A binder for this site on the DUF1801 domain-containing protein from Alphaproteobacteria faces mixed chemistry. Aromatic and aliphatic side chains on the strands lie near basic residues and glycine-containing loops, so the binder must cover nonpolar surface without leaving polar groups buried and unpaired.

Target sequence: MPAEPKTRPTDMAVADFIAAVENPRRRADAETVQAMLGEVTGMEPVMWGPSIVGYGRYRGPSGDWPIIGFSPRKAQLVFYIMTGFAESGDLLARLGKHKAGGGCLYVNRLEDVDQTVLRELAARSVAWMRAQHPFAD

Starting sequence of the 80-residue helical minibinder: SFERLAKRILEEIEKVPAAENNIDYHVQFHDAVDKIMEEPDEAKKRELLIELLRELIAQAKDPADAARLQRLFNEVIAEQ

Here is the predicted structure of the unmutated complex.
């Protein structure tokens, strides 16, 4: 494949994106996650590409990325946890039903997981990312 | 079925490590699968999924990932 543009912030309103999620359970889950990550980060979300609700921005070696984000996809709810999970085995063991690979956490329904544990996972990652990337927006 | 093929493709994407510099790879292919599954024409949907699988193989950075994806591609093509 020739080089393609990297995922970038867009002007699409996050509220419009979430309202357009067809499955009402996935839409309600997305609203809950938006509120949770807003509380964890203290930031307003921005759309990244067509489908990622992202929080913050940092300048990594490959360009700008959100500090944390999620995507309410048809098949699963996906969380983008930039630190990965190597230091989070204790939290993953208590989280509930999920799949994890690299920095992606896949959850079928938010009710399948302990939201206090999920919030702690997010908070741990956000704190680390802020410490490592002082030029983040 | 095409839902099953789409799930198998997503499973292969999930196996690729989601490091900071690979997030865009995961996002692009997840977005593409979601869009293809909206296509109402079943023959066109099959064609688009096969083409997506070719692109996934071409962009795989690890030879082991490329080999797993190539085996899936070969199975899909053999189905007629």
């Amino acid at each position: 494949m020739p080089a393609e543009p990297k995922t970038r912030p867009t002007d699409m309103a996050v509220a419009d994106f979430i309202a357009a999620v067809e499955n009402p359970r996935r839409r309600a889950d997305a609203e809950t996650v938006q509120a949770m990550l807003g509380e964890v980060t203290g930031m307003e979300p921005v759309m990244w590409g067509p489908s990622i609700v992202g929080y913050g921005r940092y300048r990594g070696p490959s360009g700008d990325w959100p500090i944390i984000g999620f995507s309410p996809r048809k098949a699963q709810l996906v969380f983008y946890i930039m630190t990965g999970f190597a230091e989070s085995g204790d939290l993953l063991a208590r989280l509930g039903k999920h799949k994890a690979g690299g920095g992606c956490l896949y959850v079928n329904r938010l009710e399948d997981v302990d939201q206090t544990v999920l919030r702690e996972l997010a908070a741990r990652s956000v704190a680390w990312m802020r410490a490592q990337h002082p030029f983040a927006d | 079925s095409f839902e099953r093929l789409a799930k198998r493709i997503l499973e292969e994407i999930e196996k690729v490590p989601a490091a900071e510099n690979n997030i865009d790879y995961h996002v692009q292919f997840h977005d593409a699968v979601d869009k293809i599954m909206e296509e109402p024409d079943e023959a066109k949907k099959r064609e688009l999924l096969i083409e997506l699988l070719r692109e996934l193989i071409a962009q795989a950075k690890d030879p082991a990932d490329a080999a797993r994806l190539q085996r899936l591609f070969n199975e899909v093509i053999a189905e007629q």

Every gain, loss or lack of change described here is a computational estimate, as is every structure. Each step mutates the incumbent, the best binder so far, and only improvements are carried forward.

## Step 1: D31Y

D31Y, in helix 2, leaves predicted affinity about the same. Asp31 forms a salt bridge with target Arg73 and a hydrogen bond to Ser51. In a different pose, tyrosine instead lies against target Met82, Gly84, Gly102 and Gly103, perhaps an even trade. The starting design remains the incumbent.

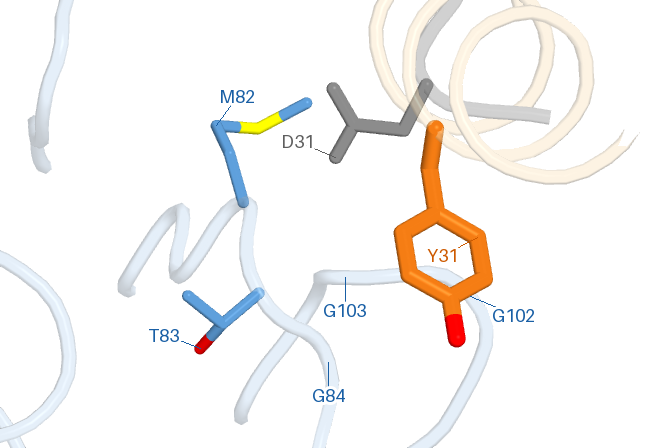
D31Y near target Met82 and Gly102, with the old binder laid onto the new pose (old side chain gray, new orange, target residues blue). Here and below, any dashes link polar atoms that lie close in one sampled model; the text goes by what most predictions agree on, which may be fewer bonds.

## Step 2: I23A/D31W

Predicted affinity falls with I23A/D31W, both in helix 2. No reliable pose emerges, but alanine probably sacrifices Ile23's packing against target Trp65 and Tyr80, and tryptophan cannot form Asp31's salt bridge.

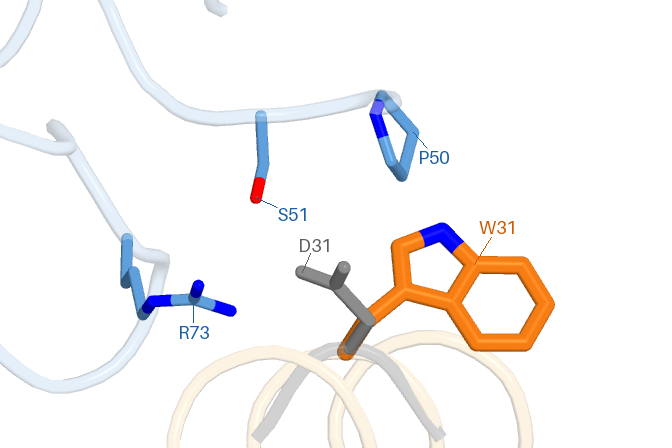
D31W laid onto the earlier pose, beside target Pro50, Ser51 and Arg73.

## Step 3: E14D/A18L/D24Y

E14D/A18L/D24Y, spanning helix 1, the following loop and helix 2, is computed to be unfavorable. The variant cannot be placed with confidence. Losing Asp24's hydrogen bonds to target Thr7 is a plausible cause, although the other mutations may disturb contacts with target Tyr106 and Gly102.

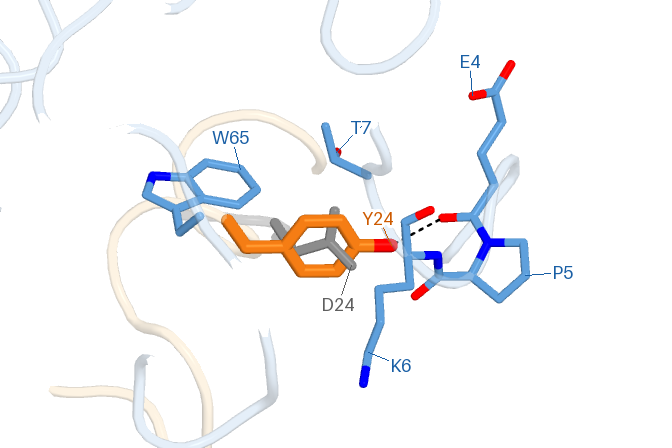
D24Y with target Lys6, Thr7 and Trp65.

## Step 4: F29K

With F29K in helix 2, predicted affinity rises, giving a new incumbent. Phe29 has no steady target contact and lysine only grazes target Tyr106, so local contacts explain little. The benefit may be indirect: the pose shifts, and binder Glu14 gains a salt bridge to target Lys99 and a hydrogen bond to Gln76, though helix 2 loses some packing.

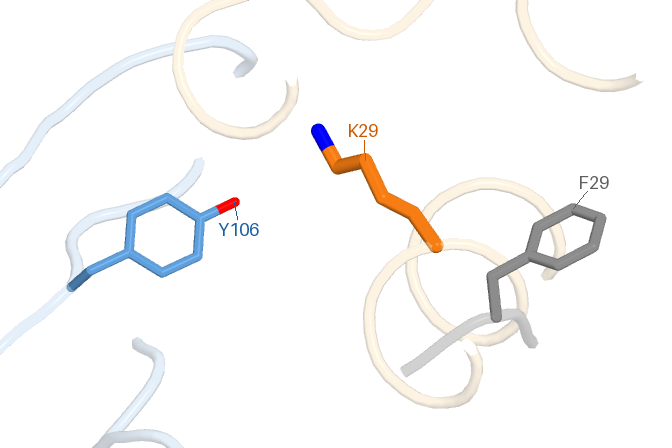
F29K beside target Tyr106.

## Step 5: P17T/N21I/E38G

P17T/N21I/E38G lowers predicted affinity. In the binder's loop, Thr17 settles against target Gly102, and Ile21 against Met82 and Gly103. However, Gly38 in helix 2 gives up a salt bridge to target Lys74, and binder Glu14 loses its polar contacts, which may outweigh the added packing.

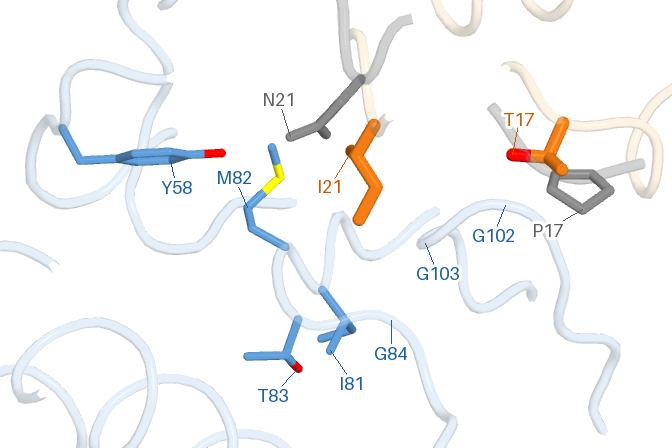
N21I and P17T with target Met82, Gly102 and Gly103.

## Step 6: N22K/H26R/D31W

The combination N22K/H26R/D31W is computed to be unfavorable. The binder docks differently: Trp31 covers the target's Trp65 and Tyr80, previously met by His26, while Arg26 lies on target Gly102 and the loop's Lys22 pairs with target Glu87. These contacts apparently do not repay those surrendered, including Asp31's salt bridge.

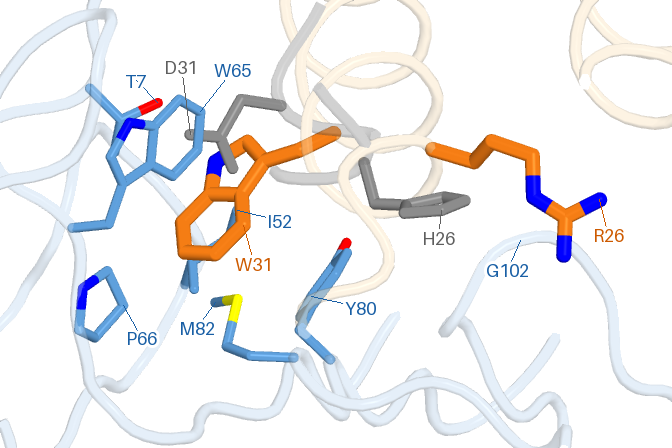
D31W and H26R near target Trp65, Tyr80 and Gly102, with the old binder laid onto the new pose.

## Step 7: E14L/I23M

Predicted affinity rises with E14L/I23M, and both mutations are kept. Leu14 drops glutamate's polar contacts but stays against target Tyr106, whose ring suits a nonpolar neighbor. Met23 retains target Thr7 and Trp65 while exchanging Pro5 and Ile52 for Pro66 and Tyr80. Either mutation could supply the gain.

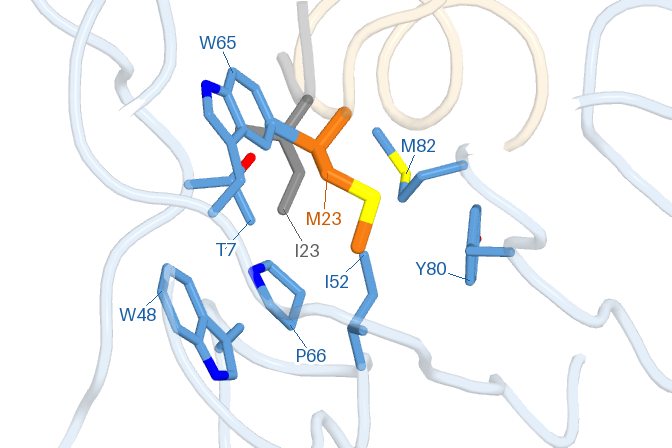
I23M among target Thr7, Trp65, Pro66 and Tyr80.

## Step 8: Y25F/D34L

Y25F/D34L, in helix 2, brings a steep fall in predicted affinity. Position 25 has no steady target contact before or after. Leu34 lies against target Arg73, Val78 and Tyr106 in a different pose, and the loss of Asp34's salt bridge to that arginine is the likelier cause.

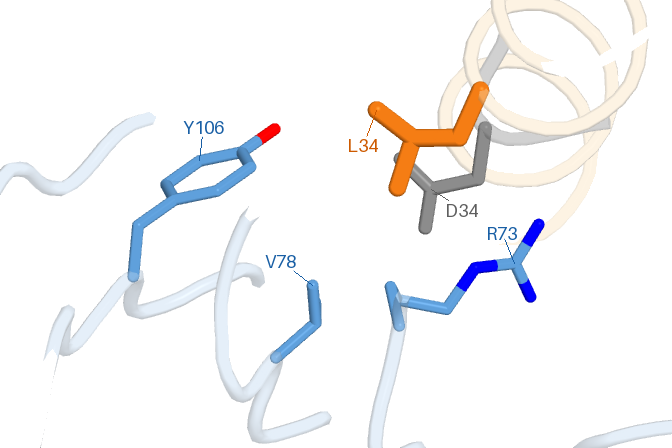
D34L near target Arg73, Val78 and Tyr106, with the old binder laid onto the new pose.

## Step 9: E11Q/N21S

E11Q/N21S is computed to be unfavorable. Gln11 in helix 1 still touches target Lys99 but lacks a complementary charge. The shorter Ser21 loses asparagine's hydrogen bond to the backbone of target Met82. Both changes may contribute.

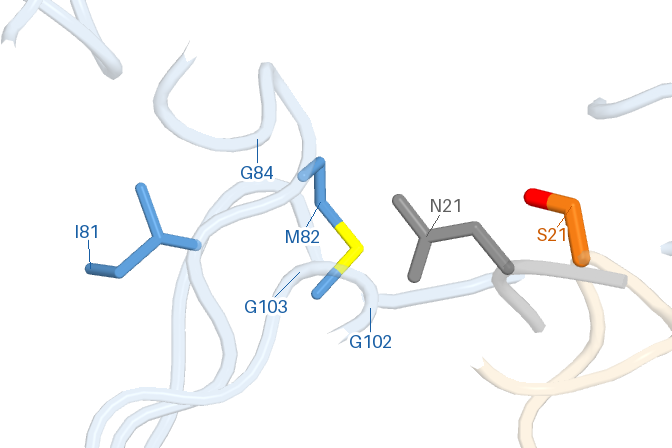
N21S near target Met82, Gly84 and Gly102.

## Step 10: E11L/K29I

Predicted affinity falls for E11L/K29I. Leu11 contacts target Lys99 and Tyr106, while Ile29 finds no lasting partner. The pose shifts, separating binder Asn22 from target Trp65 and binder Met23 from target Thr7. The replaced charges may help orient the binder.

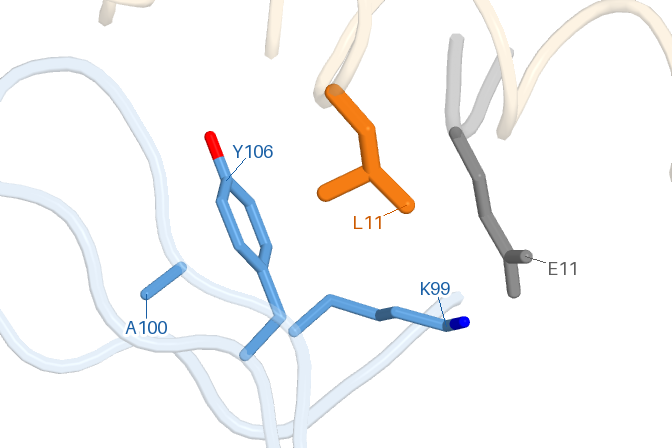
E11L near target Lys99 and Tyr106, with the old binder laid onto the new pose.

## Step 11: D24E/E38G

D24E/E38G reduces predicted affinity. Glu24 preserves the hydrogen bonds to target Lys6 and Thr7, but Gly38 forfeits the salt bridge to target Lys74. A shifted pose also brings binder Lys15 near target Lys99, where repulsion may add to the cost.

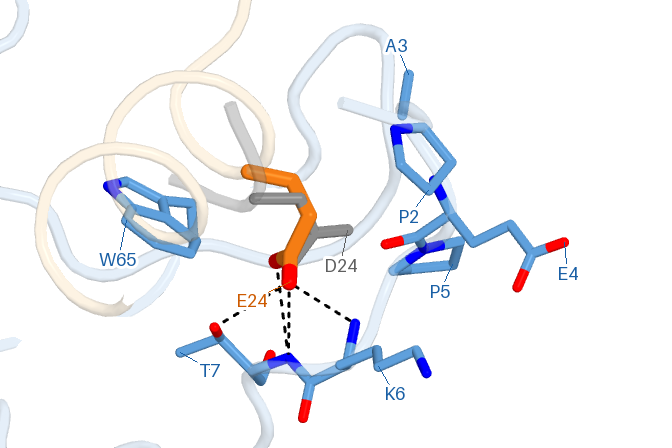
D24E beside target Pro5, Lys6 and Thr7.

## Step 12: D34A

With D34A alone, predicted affinity falls sharply. Alanine removes the carboxylate that pairs with target Arg73, and no dependable pose remains. This suggests that Asp34 anchors the interface and supports the reading of step 8.

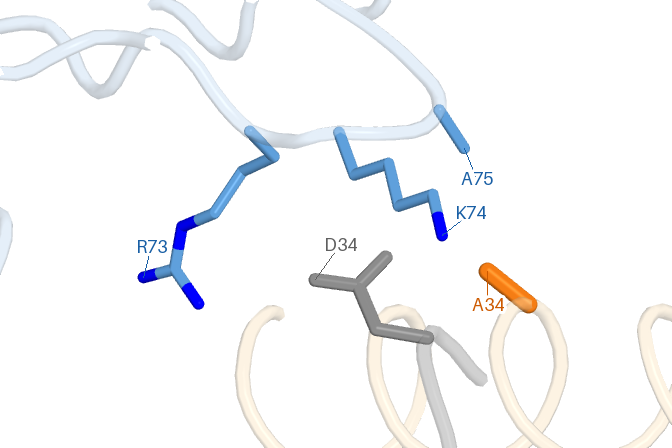
D34A with target Arg73, Lys74 and Ala75.

## Step 13: H30D

H30D, in helix 2, is computed to be unfavorable. Aspartate keeps the hydrogen bonds to target Tyr80 and Tyr106 but loses histidine's packing against Tyr80 and Cys104. The ring seems more useful here than another negative charge beside target Arg73.

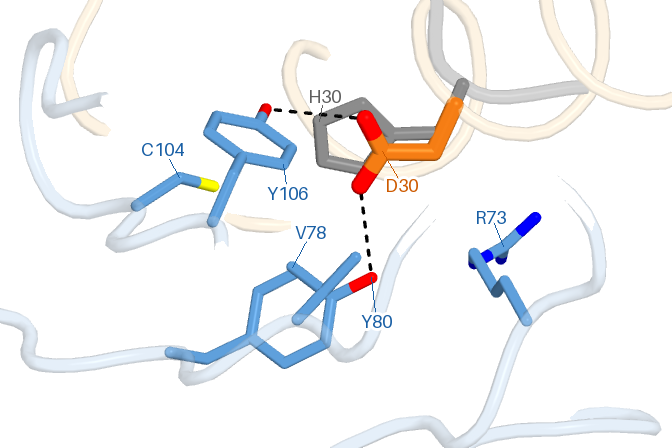
H30D among target Arg73, Tyr80, Cys104 and Tyr106.

## Step 14: E11D/A19P

E11D/A19P is computed to be favorable and becomes the incumbent. Asp11 forms a salt bridge with target Lys99, which the longer glutamate only rests against. Pro19 has no steady target contact but may stiffen the loop; nearby, binder Lys15 and Glu20 gain backbone hydrogen bonds to target Gly102 and Ser62, respectively. The mutations' contributions cannot be separated.

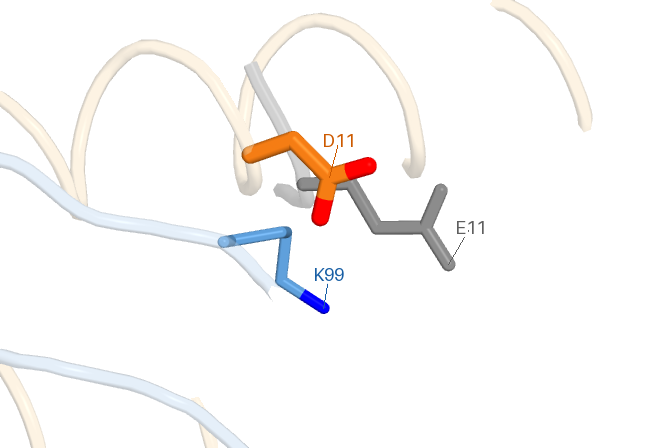
E11D beside target Lys99.

## Step 15: V16F/M23I/E38Q

Predicted affinity rises with V16F/M23I/E38Q, and all three carry forward. In the loop, Phe16, like valine, only brushes target Gly102. The restored Ile23 adds target Pro5 and Ile52 to its contacts, and binder Asn21 and His26 close onto target Trp65. This packing may offset the salt bridge lost as Gln38 simply leans on target Lys74.

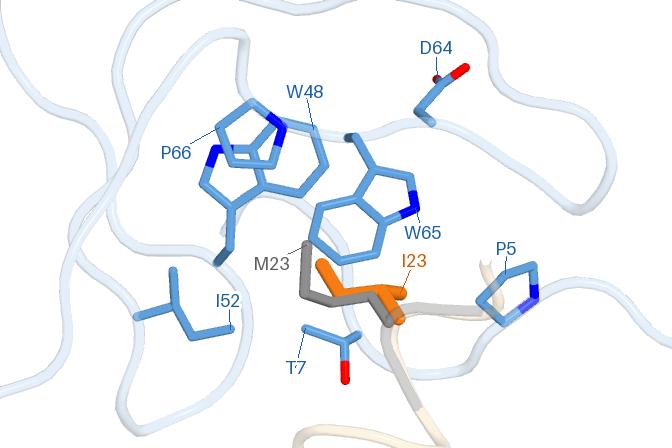
M23I among target Pro5, Thr7, Ile52 and Trp65.

## Step 16: H30L

H30L lowers predicted affinity. Leucine still meets target Arg73, Val78 and Tyr106 but cannot hydrogen-bond to Tyr80 or Tyr106. Together with H30D, this suggests that the position needs both packing and polar atoms.

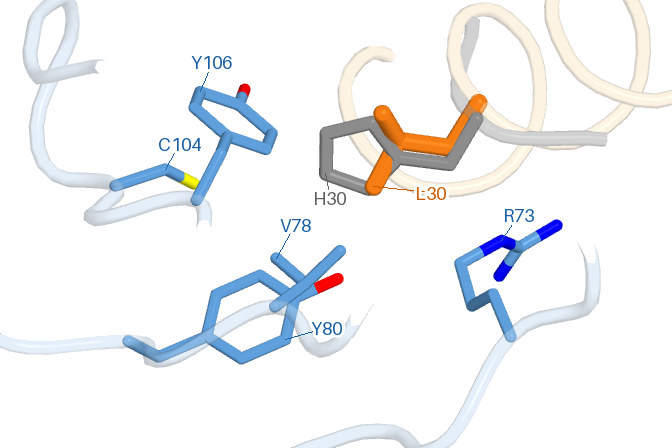
H30L among target Arg73, Val78, Tyr80 and Tyr106.

## Step 17: E20F/I23A/D31E

E20F/I23A/D31E is computed to be strongly unfavorable. Without a trustworthy pose, the cause is uncertain. Ala23 probably leaves a gap beside target Ile52 and Trp65, Phe20 may disturb the loop at target Ser62, and Glu31 may fit target Arg73 less well.

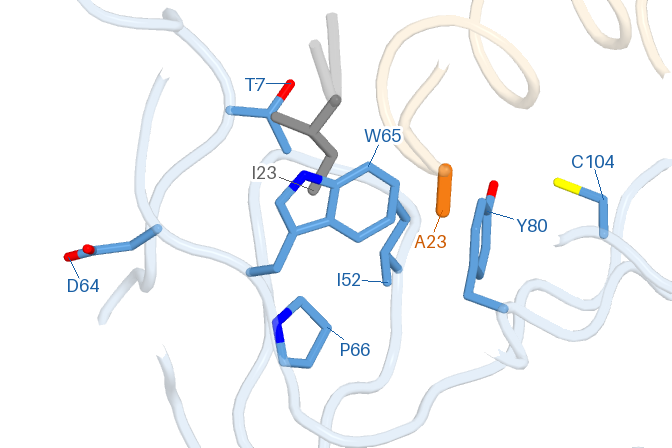
I23A laid onto the earlier pose, near target Thr7, Ile52 and Trp65.

## What the predictions favor

The best design is the incumbent from step 15. It carries E11D/E14L/V16F/A19P/F29K/E38Q, and its predicted affinity is far above the start's.

Final sequence: SFERLAKRILDEILKFPAPENNIDYHVQKHDAVDKIMQEPDEAKKRELLIELLRELIAQAKDPADAARLQRLFNEVIAEQ

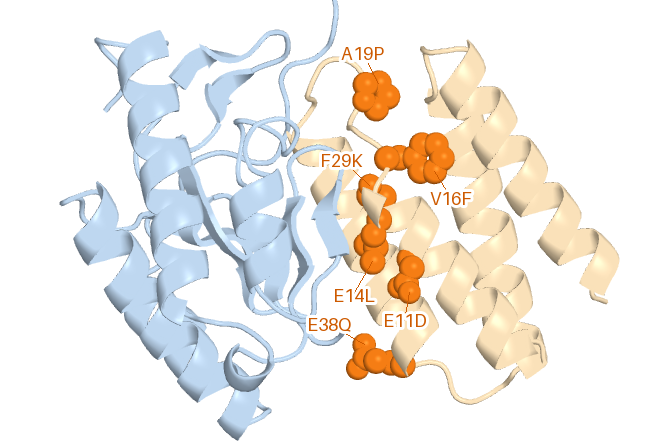
The final complex, with the target pale blue, the binder pale orange and side chains that differ from the start as orange spheres.

Binder helix 2 carries most of the modelled interface. The predictions favor aspartates facing target Arg73, most clearly at position 34 and less strictly at 31, where tyrosine is tolerated in another pose. They favor histidine at 30 against target Tyr80 and Tyr106, a sizeable nonpolar side chain at 23 against target Trp65, and aspartate at 24 to hydrogen-bond with target Lys6 and Thr7. Lysine is preferred to phenylalanine at 29, despite little direct contact.

Elsewhere, combined mutations point to a short acid at 11 for target Lys99, leucine at 14 for target Tyr106, and a loop with Pro19 and Asn21. The predictions argue against neutralizing Asp34, replacing His30 with a side chain that fills only part of its role and, less certainly, trimming position 23 to alanine or 38 to glycine. New nonpolar contacts that come with a wholly different pose bring no computed gain.